Nanobody design against an ABM domain-containing protein

The target is an ABM domain-containing protein from Pseudomonadota, and the sequence used may be just one domain of it. The site spans a helical surface, a neighbouring loop and a strand. All structures and outcomes here are model predictions, and none comes from an experiment.

Target sequence: MAVTEIVRLRPAEGVDEETFLAASEVFEQDYVRHRQGFIRRTLLRGDDGDWAVIVDWATITDAEASMAAFPTDAASAPFKAVLDPATFEMKRYVVERIFEPS

Starting nanobody: QVQLVESGGGLVQAGGSLRLSCAASGYIFRIFMTGWYRQAPGKERELVAGIVRSSGRTYYADSVKGRFTISRDNAKNTVYLQMNSLKPEDTAVYYCAAEDEYNPFTDYWGQGTQVTVSS

Backbone model:
Amino acid sequence: MAVTEIVRLRPAEGVDEETFLAASEVFEQDYVRHRQGFIRRTLLRGDDGDWAVIVDWATITDAEASMAAFPTDAASAPFKAVLDPATFEMKRYVVERIFEPS
Amino acid sequence: QVQLVESGGGLVQAGGSLRLSCAASGYIFRIFMTGWYRQAPGKERELVAGIVRSSGRTYYADSVKGRFTISRDNAKNTVYLQMNSLKPEDTAVYYCAAEDEYNPFTDYWGQGTQVTVSS
């Protein structure tokens, strides 16, 4: 079953938008895009300094393996440096239905 | 709010076995994965084995596959590392650590237990 992870987070104090976006792109290039079962990562900017990330995975096993490896993989360090870890909240959802335009 | 207490370390001859225990208390429902890490003098801490609390899925470093087994007893909120066929290069301080279910930047660490393997 495909799964979607939805993350809320804020950049660290003093980190501007350009720096945050650049670090997020490097993290995608160096870590996320090479993970088994990775489908898509969407970075969303809110009005009030909140950000969200949506990550789609082929299976829950793939998502869990990525989460298990994340704290110790060196490729995660630059992204960790630009976000406020106290604001990070992830929830994982099983994809029940996808509706596409015809 | 999660406390981890290790036990079971010690001195053992090469080829021998040890079993480490990690007892968890507090808000244990926050735990996504419990892992064993080790750090030898002058080296970086490395993940040895991990077990996902809910599913029981396990992960191992290549250097310990076939020799070490991670397991859990959810009734006792305890994770074990059975270490067989021990080698001098397994000598390290072993730490129990847990990753939070909702925030991978929040983790919980035990005090560490010394494992020494003599030749």

Numbering runs sequentially along each chain, with no antibody scheme. At the start, the nanobody's CDR1 and CDR2 rest on the target's helical surface, while CDR3 reaches toward target Phe70, Phe88 and Met90. Each design is compared with the baseline, the best sequence up to that point.

The model places F32I/S55T far below the baseline, with no reliable pose. Binder Phe32 in CDR1 lies against target Glu64, Met67 and Ala68, whereas Ser55 in CDR2 only grazes Glu64. Losing the broad ring may be the larger cost, but the replacements are not tested separately.

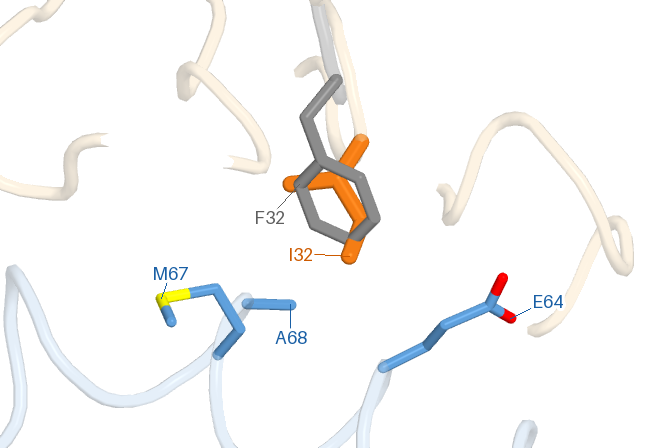
F32I beside target Glu64, Met67 and Ala68, with the old side chain gray, the new one orange and target residues blue. Dashes in these pictures mark polar contacts in a single prediction; only those that persist from model to model count as bonds in the text.

For D100T, the model expects binding to fall, and the pose becomes uncertain. Binder Asp100 in CDR3 only brushes target Met67, so contacts don't explain the loss. The aspartate may help shape its own loop.

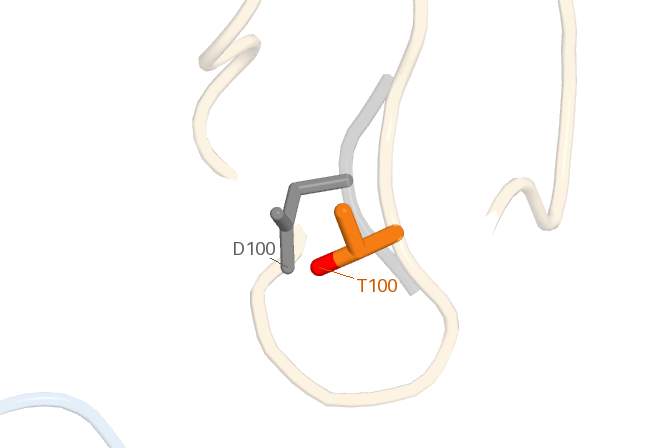
D100T, with no target residue near enough to draw.

Per the model, Y59L/F105I probably impairs recognition of the target. Binder Tyr59 in CDR2 rests on target Ala68, and Phe105 in CDR3 sits among target Phe70, Lys80, Leu83, Pro85 and Phe88. Both rings become smaller aliphatic groups, and with no dependable pose, either could be responsible.

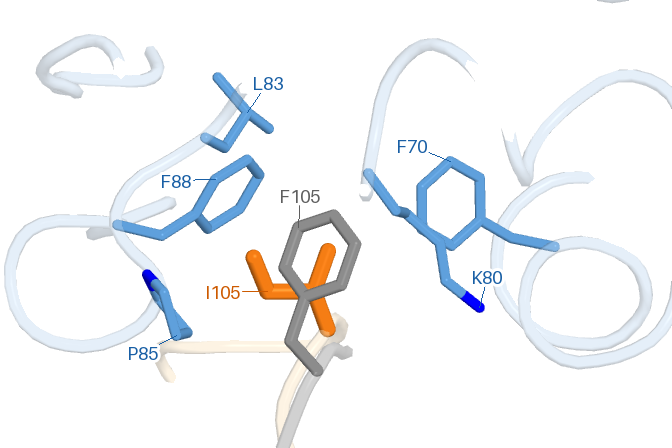
F105I among target Phe70, Lys80, Leu83, Pro85 and Phe88.

The takeaway for Y102T/F105R is that predicted binding deteriorates sharply, leaving no convincing pose. Binder Tyr102 hydrogen-bonds to target Met90 backbone to backbone, which threonine could also do in principle. Arginine at 105 seems the likelier problem, since it brings a positive charge to a greasy patch beside target Lys80.

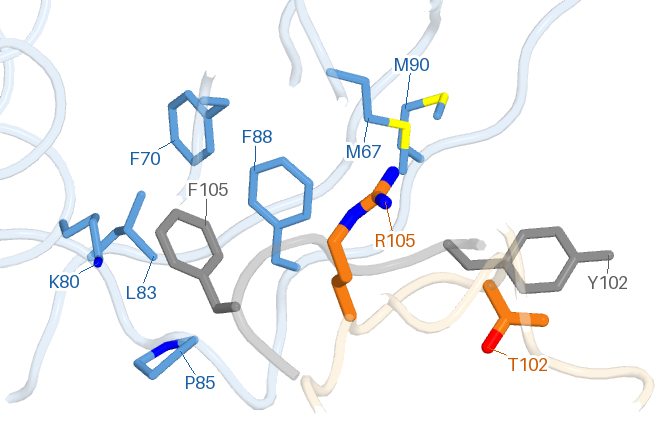
F105R and Y102T laid onto the baseline pose, near target Phe70, Lys80, Phe88 and Met90.

The M33Q change is predicted to hurt binding, and the model cannot settle on a placement. Binder Met33 in CDR1 leans on target Ala68. Glutamine has similar length, but its amide presumably makes a poorer partner for a methyl group.

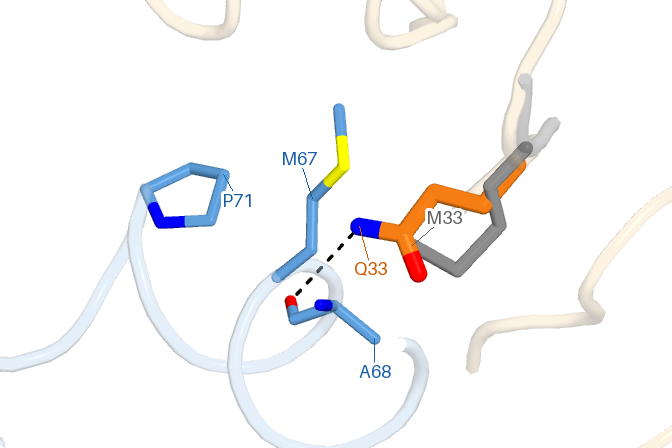
M33Q near target Met67, Ala68 and Pro71.

R57M/F105H ranks far below the baseline in the prediction and has no trustworthy pose. Binder Arg57 in CDR2, which touches target Thr61, loses its charge, while position 105 gets a more polar ring in its hydrophobic surroundings. Either could plausibly do harm.

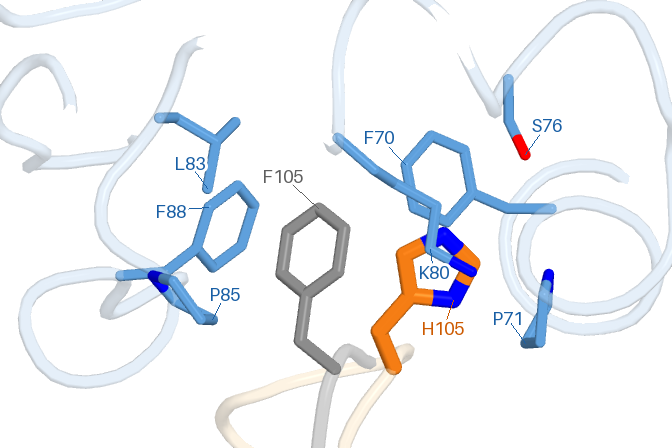
F105H laid onto the baseline pose, beside target Phe70, Lys80, Leu83, Pro85 and Phe88.

For E99M, the model expects binding to rise. Binder Glu99 in CDR3 lies on target Pro71, and methionine keeps that contact while also reaching Met67. A flexible nonpolar chain probably suits this surface better than a carboxylate, which is costly to strip of water.

The interface shifts too. Binder Met33 gains target Glu64, and the framework joins in, with Tyr37 hydrogen-bonding to the backbone of target Ala68 and Arg45 meeting target Thr72. Binder Phe32 and Tyr59 leave Ala68, and Phe105 leaves target Pro85. E99M enters the baseline.

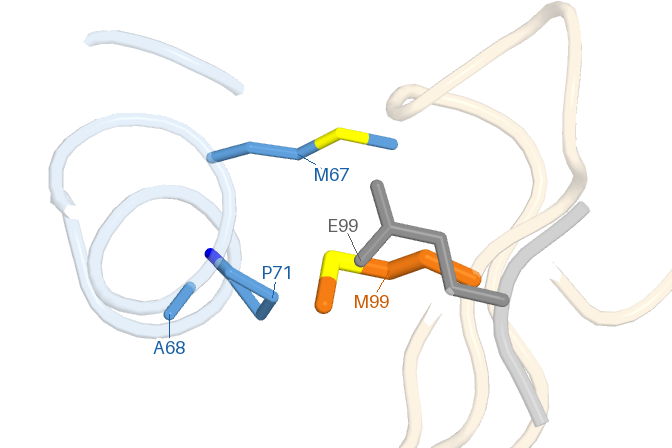
E99M beside target Met67, Ala68 and Pro71.

According to the model, Y59G/N103I probably impairs recognition severely, and no clear pose emerges. Binder Tyr59 now covers target Thr61, Glu64 and Ala65 and hydrogen-bonds to Glu64. Asn103 in CDR3 hydrogen-bonds to the backbone of target Pro85 and rests on Phe88. Neither glycine nor isoleucine can supply a side-chain hydrogen bond, so both anchors are likely lost.

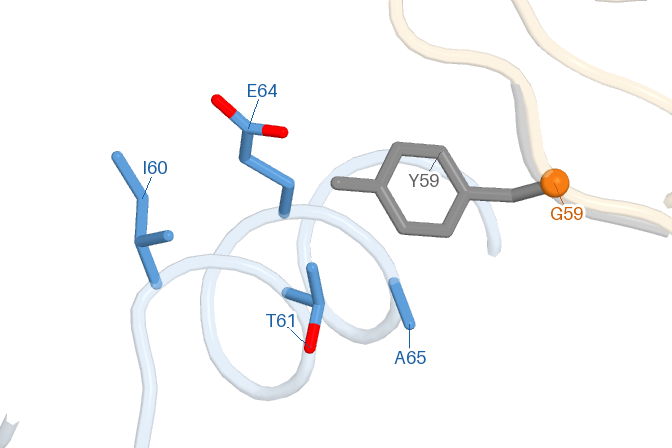
Y59G laid onto the baseline pose, near target Ile60, Thr61, Glu64 and Ala65.

With N103Y/F105E, predicted binding deteriorates badly and the placement is unresolved. In this baseline, binder Phe105 contacts target Phe70, Phe79, Lys80, Leu83 and Phe88, with a backbone hydrogen bond to Lys80. Glutamate puts a charge into that mostly nonpolar cluster, and tyrosine may be too bulky to copy Asn103's bond to the target backbone.

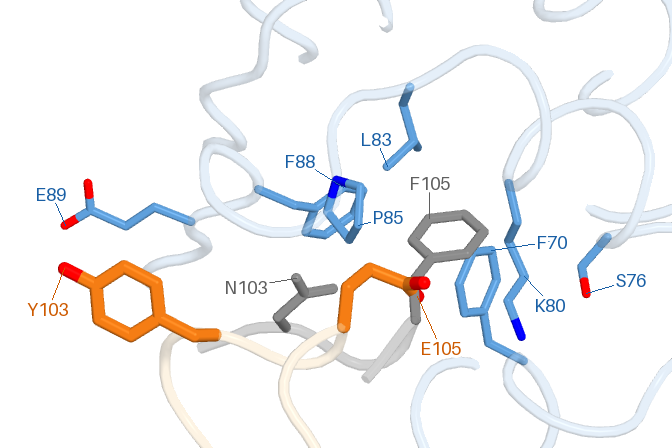
F105E and N103Y near target Phe70, Lys80, Pro85 and Phe88.

The Y102F/F105V change is predicted to help binding. Binder Phe102 keeps the backbone bond to target Met90 but drops tyrosine's contact with Lys91. Val105 holds target Phe70, Lys80 and Phe88 and picks up Pro85, giving up Phe79, Leu83 and the backbone bond to Lys80. Binder Pro104 gains target Met90, and Met33 gains Met67.

A compact hydrophobe may let CDR3 seat better, though neither replacement is isolated. The similar isoleucine appeared in a losing design, but with Y59L and on an earlier baseline. Both replacements carry forward.

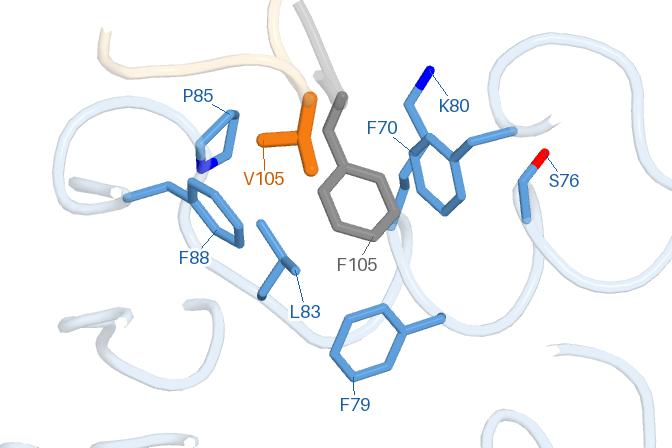
F105V among target Phe70, Phe79, Lys80, Leu83, Pro85 and Phe88.

The prediction puts M33N/Y59H below the baseline. Binder His59 reproduces tyrosine's contacts, including the hydrogen bond to target Glu64. Asn33, however, only skims target Met67, where methionine covered Glu64, Met67 and Ala68. Binder Phe32 also loses Glu64 and Met67, and Tyr37 loses target Pro71, although Val105 gains target Leu83. Together with M33Q, this suggests that an amide is a poor fit at 33.

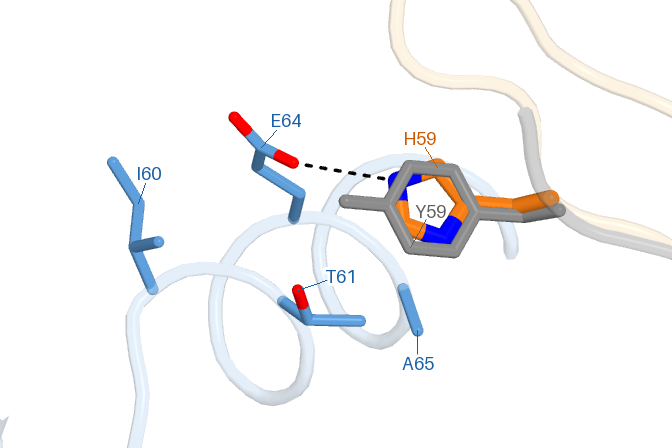
Y59H beside target Ile60, Thr61, Glu64 and Ala65.

For M99Q/P104A, binding is expected to fall. Binder Gln99 stays on target Pro71 but trades packing against Met67 for a hydrogen bond to its backbone. Ala104 touches target Phe70 and Phe88, where proline touched Met67, Phe88 and Met90. Binder Phe32 and Tyr59 return to target Ala68, while Tyr37 loses its bond there and Met33 loses Glu64 and Met67. The new hydrogen bond apparently cannot repay the lost nonpolar cover and, perhaps, proline's rigidity.

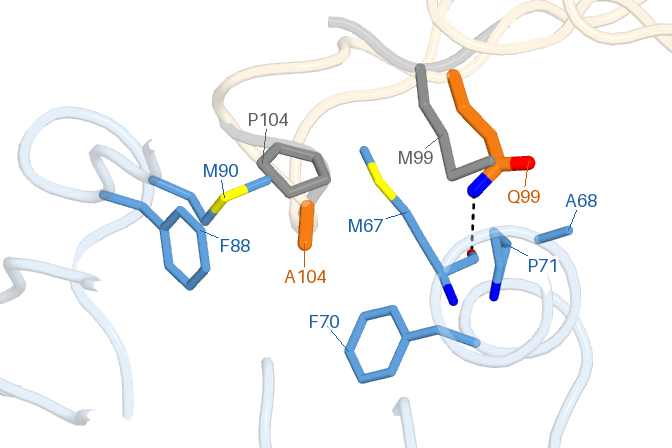
P104A and M99Q near target Met67, Pro71, Phe88 and Met90.

Per the model, Y59A/F102V probably damages recognition greatly. Binder Ala59 keeps no lasting contact with the target, whereas Val102 retains the backbone bond to target Met90 and adds Glu89. Binder Met33 loses target Met67, and Tyr37 and Trp109 come off Pro71. The missing tyrosine looks like the main cost, though the pairing leaves that open.

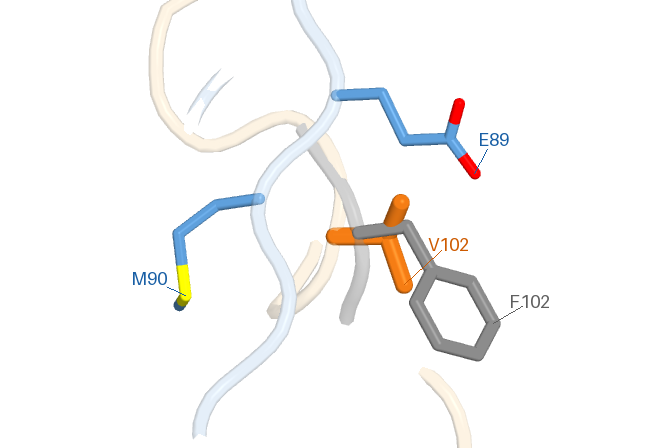
F102V beside target Glu89 and Met90.

The takeaway for E101Q is a steep drop in predicted binding. Binder Glu101 in CDR3 only grazes target Met90, and glutamine grazes both Met67 and Met90. Elsewhere, binder Met33 loses Met67 and framework Leu47 loses target Ala69. These small changes hardly explain so large an effect, so the charge may matter indirectly.

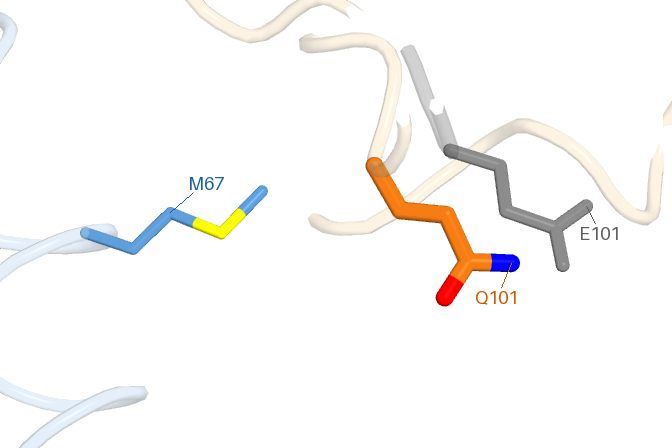
E101Q near target Met67.

The S54E change is predicted to be about neutral for binding. Neither serine nor glutamate at this CDR2 position makes a persistent contact with the target, which fits the result. The baseline is unchanged.

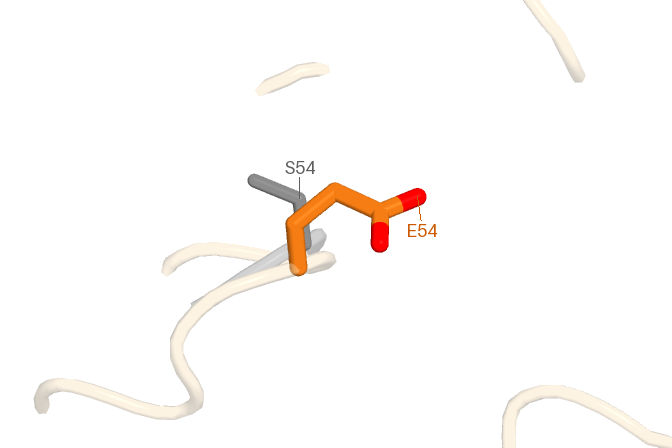
S54E, with no target residue within drawing range.

The model places S54E/D107E above the baseline. Binder Glu54 again makes no lasting contact. In CDR3, Glu107 keeps aspartate's salt bridge to target Lys80 and also lies against Pro71, while binder Phe32 loses target Glu64. Since S54E alone changes little, the gain probably comes from D107E, whose extra methylene can add packing without sacrificing the charge pair. Both replacements join the baseline.

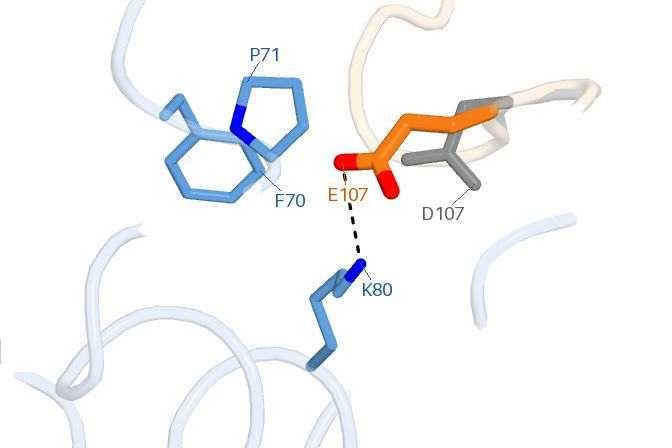
D107E beside target Phe70, Pro71 and Lys80.

For Y59F/V105N, the model expects binding to fall a long way. Binder Phe59 still covers target Thr61, Glu64 and Ala65 but has no hydroxyl to bond with Glu64. Asn105 keeps only target Phe88, letting go of Phe70, Lys80 and Pro85. Binder Pro104 also loses target Met90, and Trp109 loses Pro71. The missing hydrogen bond and the polar group in a greasy patch may both contribute.

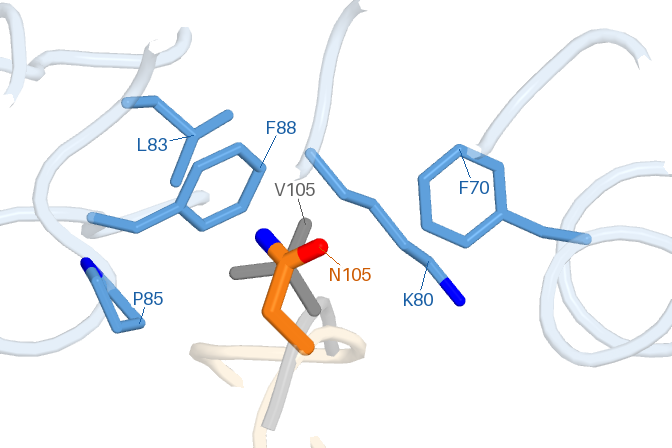
V105N among target Phe70, Lys80, Leu83, Pro85 and Phe88.

In the model, V52P/F102Y probably impairs recognition drastically, with no credible pose. Binder Val52 in CDR2 rests on target Glu64, and Phe102 makes the backbone bond to target Met90. Tyrosine made that same bond in earlier baselines, so suspicion falls on proline, which removes a backbone NH and could distort CDR2.

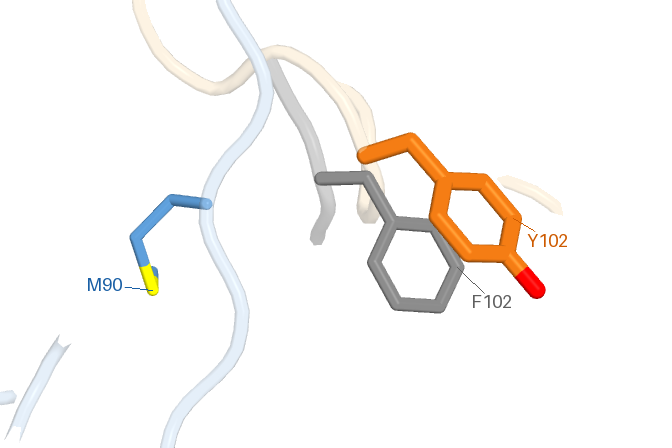
F102Y beside target Met90.

The best design overall carries S54E/E99M/Y102F/F105V/D107E. It is predicted to bind far better than the start, and its modelled interface is confident.

Final nanobody: QVQLVESGGGLVQAGGSLRLSCAASGYIFRIFMTGWYRQAPGKERELVAGIVRESGRTYYADSVKGRFTISRDNAKNTVYLQMNSLKPEDTAVYYCAAMDEFNPVTEYWGQGTQVTVSS

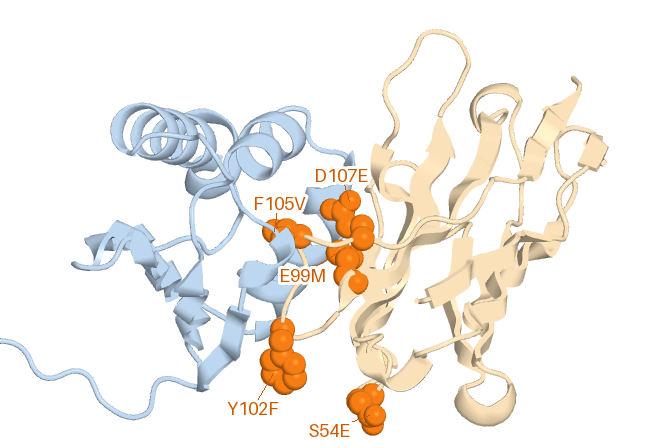
The final complex, with the target pale blue, the binder pale orange and side chains that differ from the start as orange spheres.

For this target, the predictions favor nonpolar cover over its Met67, Ala68 and Pro71, with methionines at binder positions 33 and 99 and Phe32 alongside. Framework Tyr37, Arg45, Leu47 and Trp109 extend the contact across target Ala68, Ala69, Pro71 and Thr72. Around target Phe70, Pro85 and Phe88, they favor binder Pro104 and a hydrophobe at 105, with valine in the best design.

Polar groups are favored where they have a definite partner. Binder Tyr59 offers a ring and a hydrogen bond to target Glu64, which also forms a salt bridge with binder Arg57. Binder Asn103 bonds to the backbone of target Pro85 and Phe88, and Glu107 pairs with target Lys80. Position 102 bonds to target Met90 through its backbone, with an aromatic side chain in every baseline.

The predictions argue against amides at binder positions 33 and 99, polar or charged groups at 105, small residues at 59 and proline at 52, though most of that evidence comes from paired replacements. They also favor keeping binder Asp100 and Glu101, since replacing either alone lowers predicted binding despite how little each touches the target.